Engineer: How does an antibody grip a site where long, flexible lysines and arginines mingle with acidic and hydrophobic side chains? The target is the protein with UniProt accession Q0ATU2.

Target sequence: MLDKKARIRTSREYRNVFEKGKRLSGRFLIIYYVENALDNNRFGFITNKKIGMAVIRNRIKRQLRAIVREYQGQVKNKHDIVLVARAGIGKSSFEGMEKDYIAIMKKAGLFARNANKID

Starting Fv: VH: EVQLVESGGGLVQPGGSLRLSCAASGFTVSDNYMNWVRQAPGKGLEWVSIIYRRGSTDYASWAKGRFTISRDNSKNTLYLQMNSLRAEDTAVYYCAREYGEWQYYFDYWGQGTLVTVSS VL: AYDMTQSPSTLSASVGDRVTITCQASQSIDSWLAWYQQKPGKAPKLLIHKASSLESGVPSRFKGSGSGTEFTLTISSLQPDDFATYYCQQYDSYSGEAYTFGGGTKVEIK

The two are predicted to dock like this:
Amino acid sequence: MLDKKARIRTSREYRNVFEKGKRLSGRFLIIYYVENALDNNRFGFITNKKIGMAVIRNRIKRQLRAIVREYQGQVKNKHDIVLVARAGIGKSSFEGMEKDYIAIMKKAGLFARNANKID
Amino acid sequence: EVQLVESGGGLVQPGGSLRLSCAASGFTVSDNYMNWVRQAPGKGLEWVSIIYRRGSTDYASWAKGRFTISRDNSKNTLYLQMNSLRAEDTAVYYCAREYGEWQYYFDYWGQGTLVTVSS
Amino acid sequence: AYDMTQSPSTLSASVGDRVTITCQASQSIDSWLAWYQQKPGKAPKLLIHKASSLESGVPSRFKGSGSGTEFTLTISSLQPDDFATYYCQQYDSYSGEAYTFGGGTKVEIK
């Protein structure tokens, strides 16, 4: 489970990532990421109404949080990272989302060197 | 030595069905992302389907509902069940192993099996 | 979905020639591009990943270059074993179809 201090909480915090961060797109996800001044990482999750009804959006958020939690120990510290779900994500299997997250995080260089043990 | 050997191709009438097999040696199928890719005569390569390590599957939009990827881990074998075949499904079908855990390209291919759909 | 455009579709060359094949993406794919070689009746063989990284066992006369939208495969001195069809493949997930191939370039004996 993500700790409260590992969450992006305010509109200002989200805006900082969107305005100053780098953007990288995957098949089902977009990430925005920027270095922060903390000793830890913070994560934010965005699903818009084009993805589906609230039940579907909540399921996707739970799945993304579970994926992030599974790999959070491998993420380089001092980053604010926002995951934005793309419109087609509801048609993906969970393992498809997980694979996309691993790929996009590796392409962004956000996994630590020992993260090569990702299954 | 990594090897992939496809079988089960042949001549079939439109509307018919075929099941393709891909016997793998030198690695464990369930530890890898396994794919089917096809090539119509004189044409380029086209992705068909993937099976993930934990058994989830995804398909090209045109294959969904007609084709089913599966595996038998005790036989270290990948399958493609093809139903409601059409003339445009005529192709050589390859099984392919995806490189690594987070990348979307293929390091080993089988020799392919020809499927001909003709009335 | 975005397109991968390969050129030329066919190229005639002699042993010893320098051969250049291009692949264009409709949108930037950074360096997430692979090159494959396919001989008649055979499966594709991976030559290059990440635009310029040679696979183990691939001769050094093969060189990949480029980033963004334009990529090249160069064979510095064509050998008899190099007459084949070459395919590029993007593996940036941008297209929503993670496995998009170019149309191929056939390299034939002049």

Analyst: Every binding verdict here rests on predicted structures, so contacts and outcomes alike are computed, not measured. Numbering is sequential along each chain. Binder residues carry HC (heavy chain) or LC (light chain); the others are the target's.

Engineer: HC Tyr52 rests against Glu95, Gly96 and Lys99, the HC Gly55 backbone hydrogen-bonds to Glu95, and HC Glu101 touches Ile118. Is the design a worse binder after HC Y52Q/G55N/E101L?

Analyst: Yes, it is predicted to bind worse, so the start remains the parent sequence. No reliable pose emerges, and losing the aromatic contact is only one possible cause.

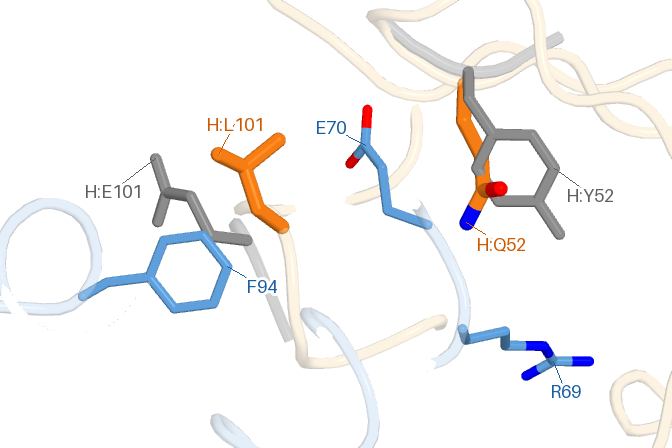
HC Y52Q/E101L near Arg69, Glu70 and Phe94, with the old binder overlaid on the new pose, old side chains gray, new ones orange and target residues blue. Throughout, dashed lines are the polar contacts of just the one model drawn; the text goes by what most predictions agree on, which may be fewer bonds.

Engineer: HC Asp58 hydrogen-bonds to Ser93, and the LC Tyr91 backbone to Lys107. HC Gln103 grazes Lys99, while HC Ser61 and LC Lys50 lack stable contacts. What is the expected outcome of HC D58E/S61D/Q103E with LC K50E/Y91W?

Analyst: Greatly improved predicted binding, making this the parent sequence. In a shifted pose, HC Glu58 forms a salt bridge with Arg27, LC Glu50 forms one with Lys107, and LC Trp91 lies against Gly26 and Arg27. Better charge matching plausibly helps, though no replacement is isolated.

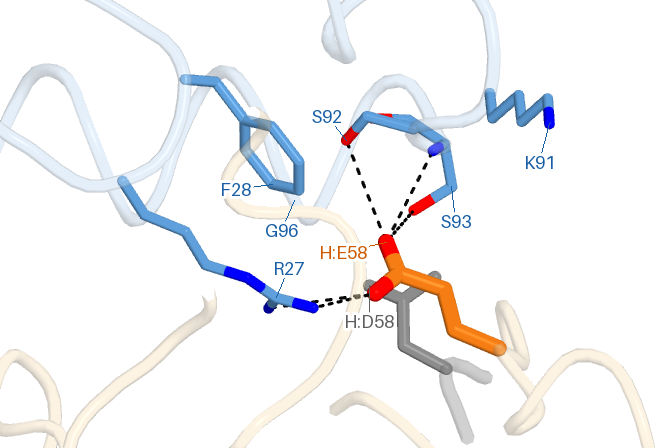
HC D58E with Arg27, Phe28, Lys91, Ser92, Ser93 and Gly96.

Engineer: HC Glu103 brushes Lys99. HC Tyr104 and LC Tyr99 both contact Arg27 and Lys99, and the former hydrogen-bonds to Asp100. Should I expect HC E103D/Y104R with LC Y99E to boost binding?

Analyst: No, expect a decline. HC Asp103 gains a backbone hydrogen bond to Lys99 and HC Arg104 pairs with Asp100, but LC Glu99 has no steady partner. The two tyrosines may suit this patch better than charges do.

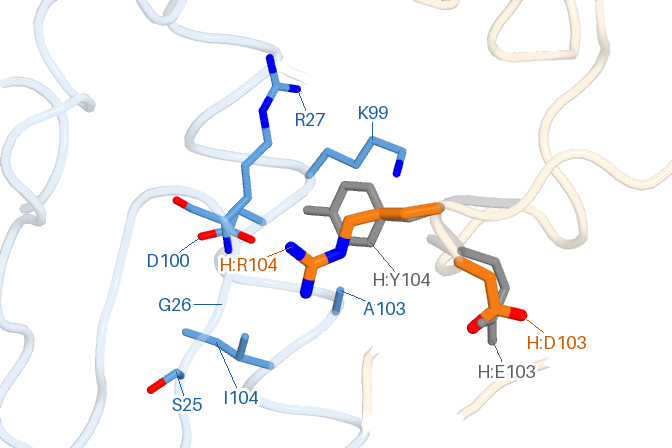
HC E103D/Y104R with Gly26, Arg27, Lys99 and Asp100.

Engineer: LC Ser31 hydrogen-bonds to Lys107, LC Glu50 pairs with that lysine, and HC Tyr99 has no lasting contact. Does HC Y99G with LC S31D/E50K show enhanced affinity over the parent sequence?

Analyst: No, predicted affinity is comparable, and the parent sequence stays. LC Asp31 takes over the salt bridge that LC position 50 gives up, so the changes may cancel.

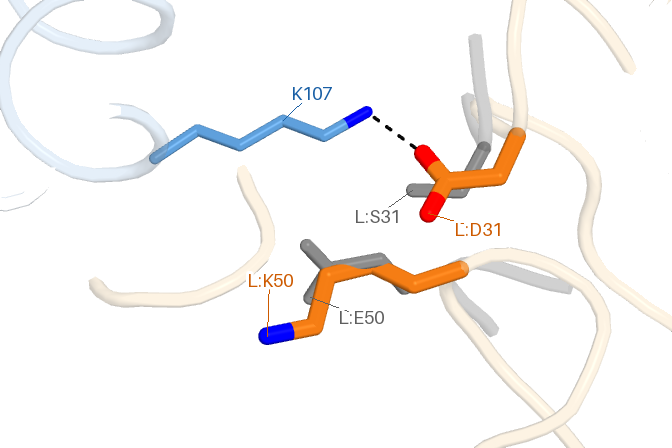
LC S31D/E50K with Lys107.

Engineer: HC Ser56 holds Glu95 through backbone and side chain, HC Tyr104 contacts Arg27, Lys99 and Asp100, and LC Ser95 shares a backbone hydrogen bond with Gly88. Is binding worse after HC S56H/Y104E with LC S95L?

Analyst: Yes, it is predicted to be far worse, with no dependable pose to explain it. Histidine might crowd Glu95, or the new glutamate might repel Asp100.

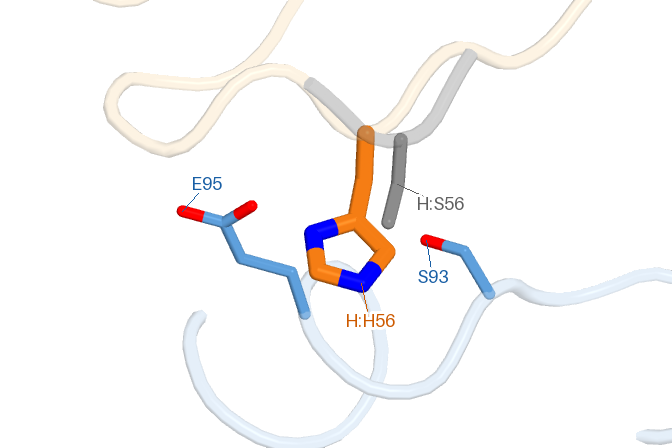
HC S56H with Ser93 and Glu95.

Engineer: LC Glu50 pairs with Lys107, the LC Ser93 backbone hydrogen-bonds to Arg86, and HC Asn32 and HC Tyr99 lack steady partners. What should come of HC N32Y/Y99G with LC E50D/S93D?

Analyst: Improved binding is predicted, and this becomes the parent sequence. LC Asp50 keeps the Lys107 salt bridge while LC Asp93 adds one to Arg86. Engaging another basic residue is a plausible reason, but the four replacements cannot be separated.

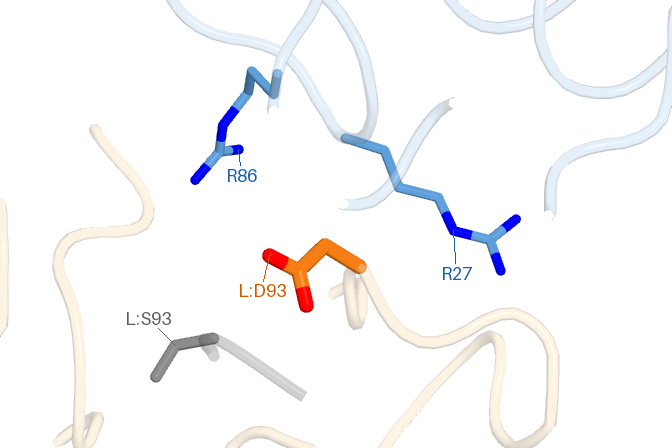
LC S93D with Arg27 and Arg86, the old binder overlaid on the new pose.

Engineer: HC Tyr32 makes no stable contact, and HC Trp102 only skims Lys106. Should I expect a boost from HC Y32N/W102D?

Analyst: No, expect binding to decline. HC Asp102 touches Ala103 and forms a salt bridge with Lys106, so the contacts do not explain the loss.

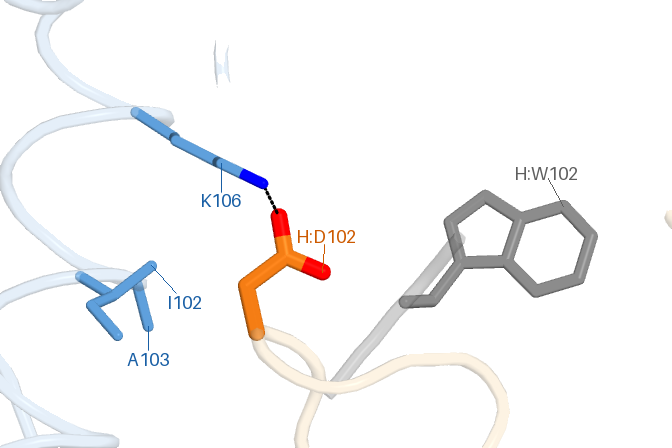
HC W102D with Ile102, Ala103 and Lys106, the old binder overlaid on the new pose.

Engineer: Neither HC Tyr32 nor HC Tyr105 steadily touches the target. Does the HC Y32N/Y105G variant show enhanced affinity?

Analyst: No, modelled affinity is probably diminished. Neither new residue engages the target, but the pose moves and HC Tyr104 loses Arg27, Lys99 and Asp100. A neighbouring glycine may leave CDR-H3 too flexible.

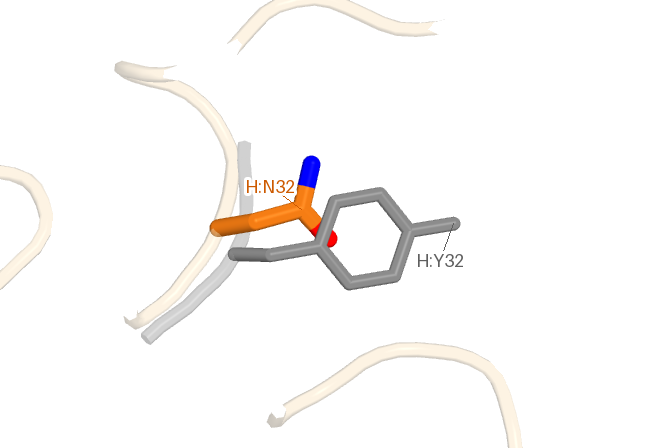
HC Y32N, with no target residue close enough to draw.

Engineer: LC Ser95 now grazes Arg27 and Lys91, and HC Tyr32 remains unengaged. Is the design a worse binder after HC Y32N with LC S95P?

Analyst: Yes, it is computed to bind worse. LC Pro95 sits against Gly88 and Lys91, but LC Asp92 loses its backbone bond to Arg27 and LC Trp32 leaves Ile104. Proline may constrain CDR-L3 unfavorably.

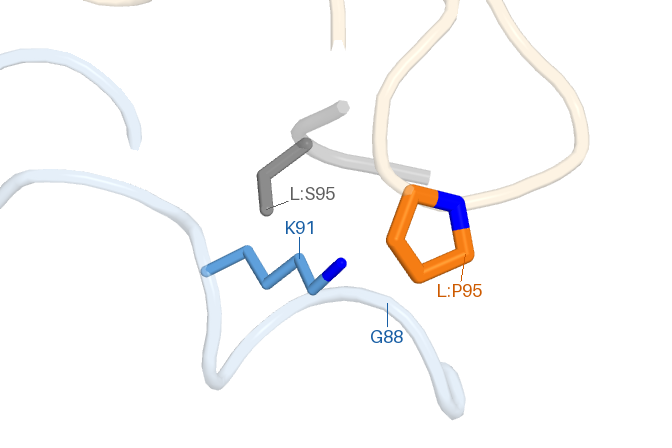
LC S95P with Gly88 and Lys91, the old binder overlaid on the new pose.

Engineer: HC Trp102 skims Lys106, while HC Glu103 pairs with it and touches Lys99 and Ala103. What is the expected outcome of HC W102T/E103W?

Analyst: Binding is expected to improve, and the design becomes the parent sequence. HC Thr102 has no steady contact, but HC Trp103 lies against Lys99 and Ile102. Moving the ring one place along CDR-H3 may cover more nonpolar surface, including the lysine's hydrocarbon stem.

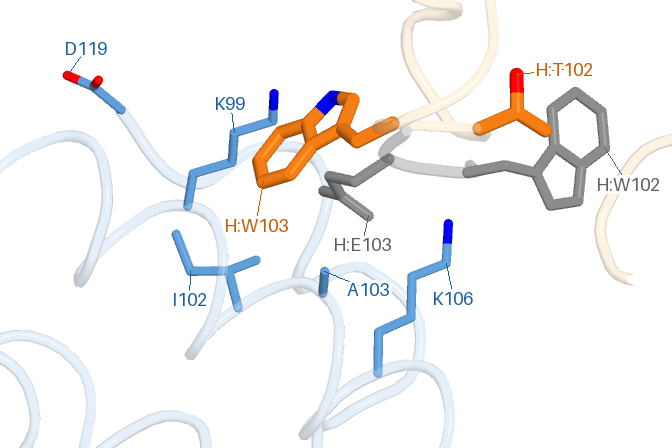
HC W102T/E103W with Lys99, Ile102, Ala103, Lys106 and Asp119.

Engineer: HC Tyr33, in CDR-H1, leans on Lys99. Should I expect HC Y33W to boost binding?

Analyst: No, expect a large decline. HC Trp33 still meets Lys99, but HC Trp103 trades that lysine for Ala103 and Lys106, and LC Asp30 loses Ser25. The larger ring seems to disturb the surrounding fit.

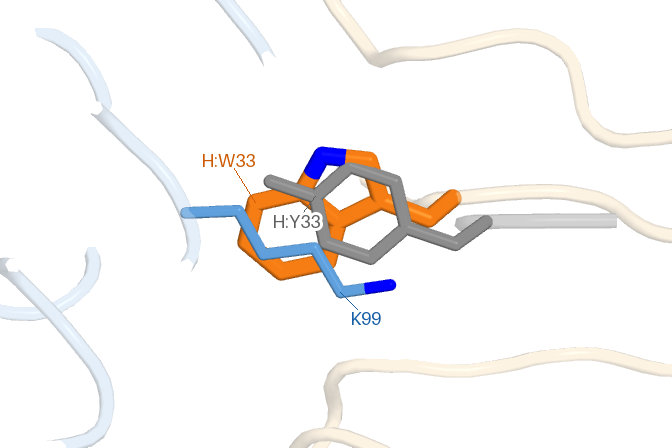
HC Y33W with Lys99.

Engineer: HC Ile50 just reaches Lys99, and LC Asp50 pairs with Lys107. Does HC I50N with LC D50Y enhance affinity?

Analyst: No, computed affinity is comparable, so neither is kept. HC Asn50 has no stable contact, and LC Tyr50 rests against Lys107. That packing, plus new LC Tyr94 contacts with Gly88 and Lys91, may offset the lost salt bridge.

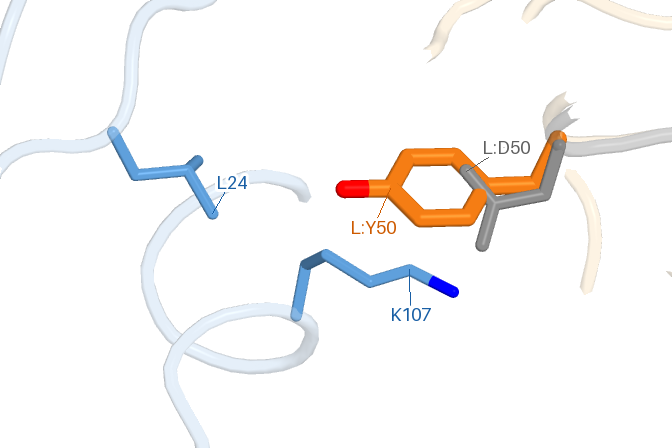
LC D50Y with Leu24 and Lys107.

Engineer: HC Tyr32 and HC Thr102 both lack lasting contacts. Is binding worse after HC Y32N/T102D?

Analyst: No, it is predicted to be about the same, and the parent sequence stands. Neither new residue engages the target, which may explain the tolerance in this background.

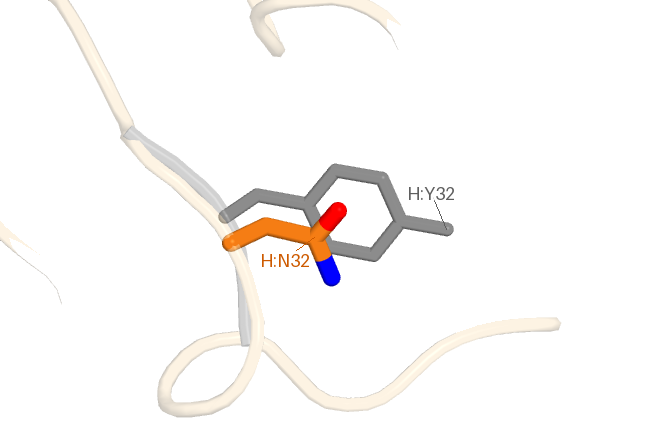
HC Y32N, with no target residue near enough to show.

Engineer: Those two positions remain unengaged, while HC Trp103 covers Lys99 and Ile102. What outcome is expected from HC Y32N/T102W/W103N?

Analyst: Diminished predicted binding. HC Trp102 meets Lys106, and HC Asn103 touches Lys99 and Ala103 and hydrogen-bonds to the Lys99 backbone. Neither reaches Ile102, suggesting that the ring serves better at HC position 103.

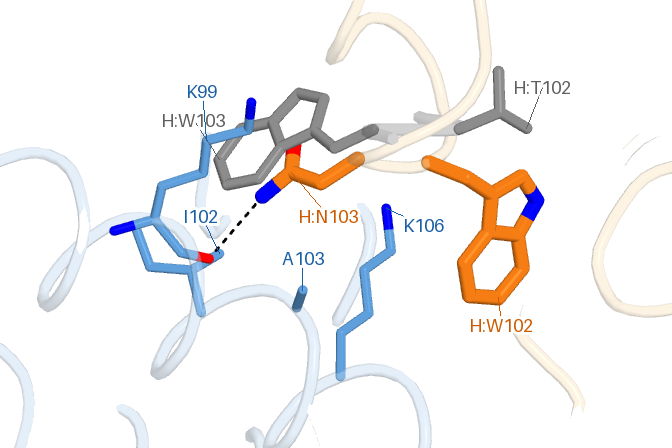
HC T102W/W103N with Lys99, Ile102, Ala103 and Lys106.

Engineer: Which design is best overall?

Analyst: The one carrying HC N32Y/D58E/S61D/Y99G/W102T/Q103W and LC K50D/Y91W/S93D. It is predicted to bind far better than the start, with a confidently modelled interface.

Final Fv: VH: EVQLVESGGGLVQPGGSLRLSCAASGFTVSDYYMNWVRQAPGKGLEWVSIIYRRGSTEYADWAKGRFTISRDNSKNTLYLQMNSLRAEDTAVYYCAREGGETWYYFDYWGQGTLVTVSS VL: AYDMTQSPSTLSASVGDRVTITCQASQSIDSWLAWYQQKPGKAPKLLIHDASSLESGVPSRFKGSGSGTEFTLTISSLQPDDFATYYCQQWDDYSGEAYTFGGGTKVEIK

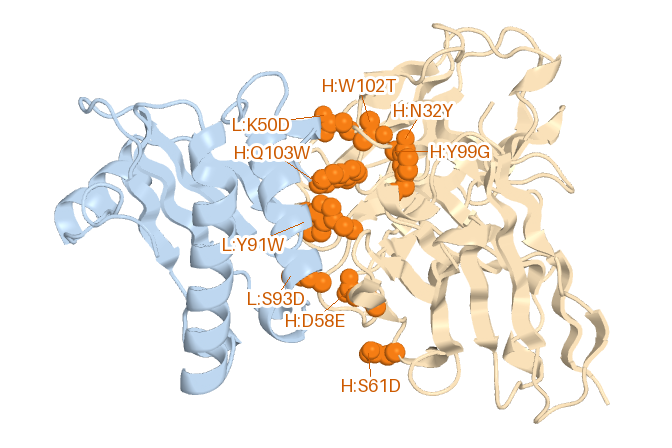
The final complex, with the target pale blue, the binder pale orange and side chains that differ from the start as orange spheres.

Engineer: What does this target want from a binder?

Analyst: The predictions favor carboxylates facing its basic residues: HC Glu58 at Arg27, HC Glu98 at Lys99, HC Glu101 at Lys106, LC Asp93 at Arg86 and LC Asp50 at Lys107, though that last pairing appears replaceable. The acidic Glu95 is held by HC Arg54, the HC Gly55 backbone and the small HC Ser56.

They also favor well-fitted aromatics: HC Tyr33, HC Tyr52, HC Trp103 and HC Tyr104 around Lys99, LC Trp91 against Arg27 and Arg86, and LC Trp32 against Ala103, Ile104 and Lys107. Their clearest warning is against tryptophan at HC position 33. Less directly, from combined replacements, they discourage charge at HC 104, bulk at HC 55 or 56, glycine at HC 105 and proline at LC 95. They do not favor trading an aromatic ring merely to gain a salt bridge.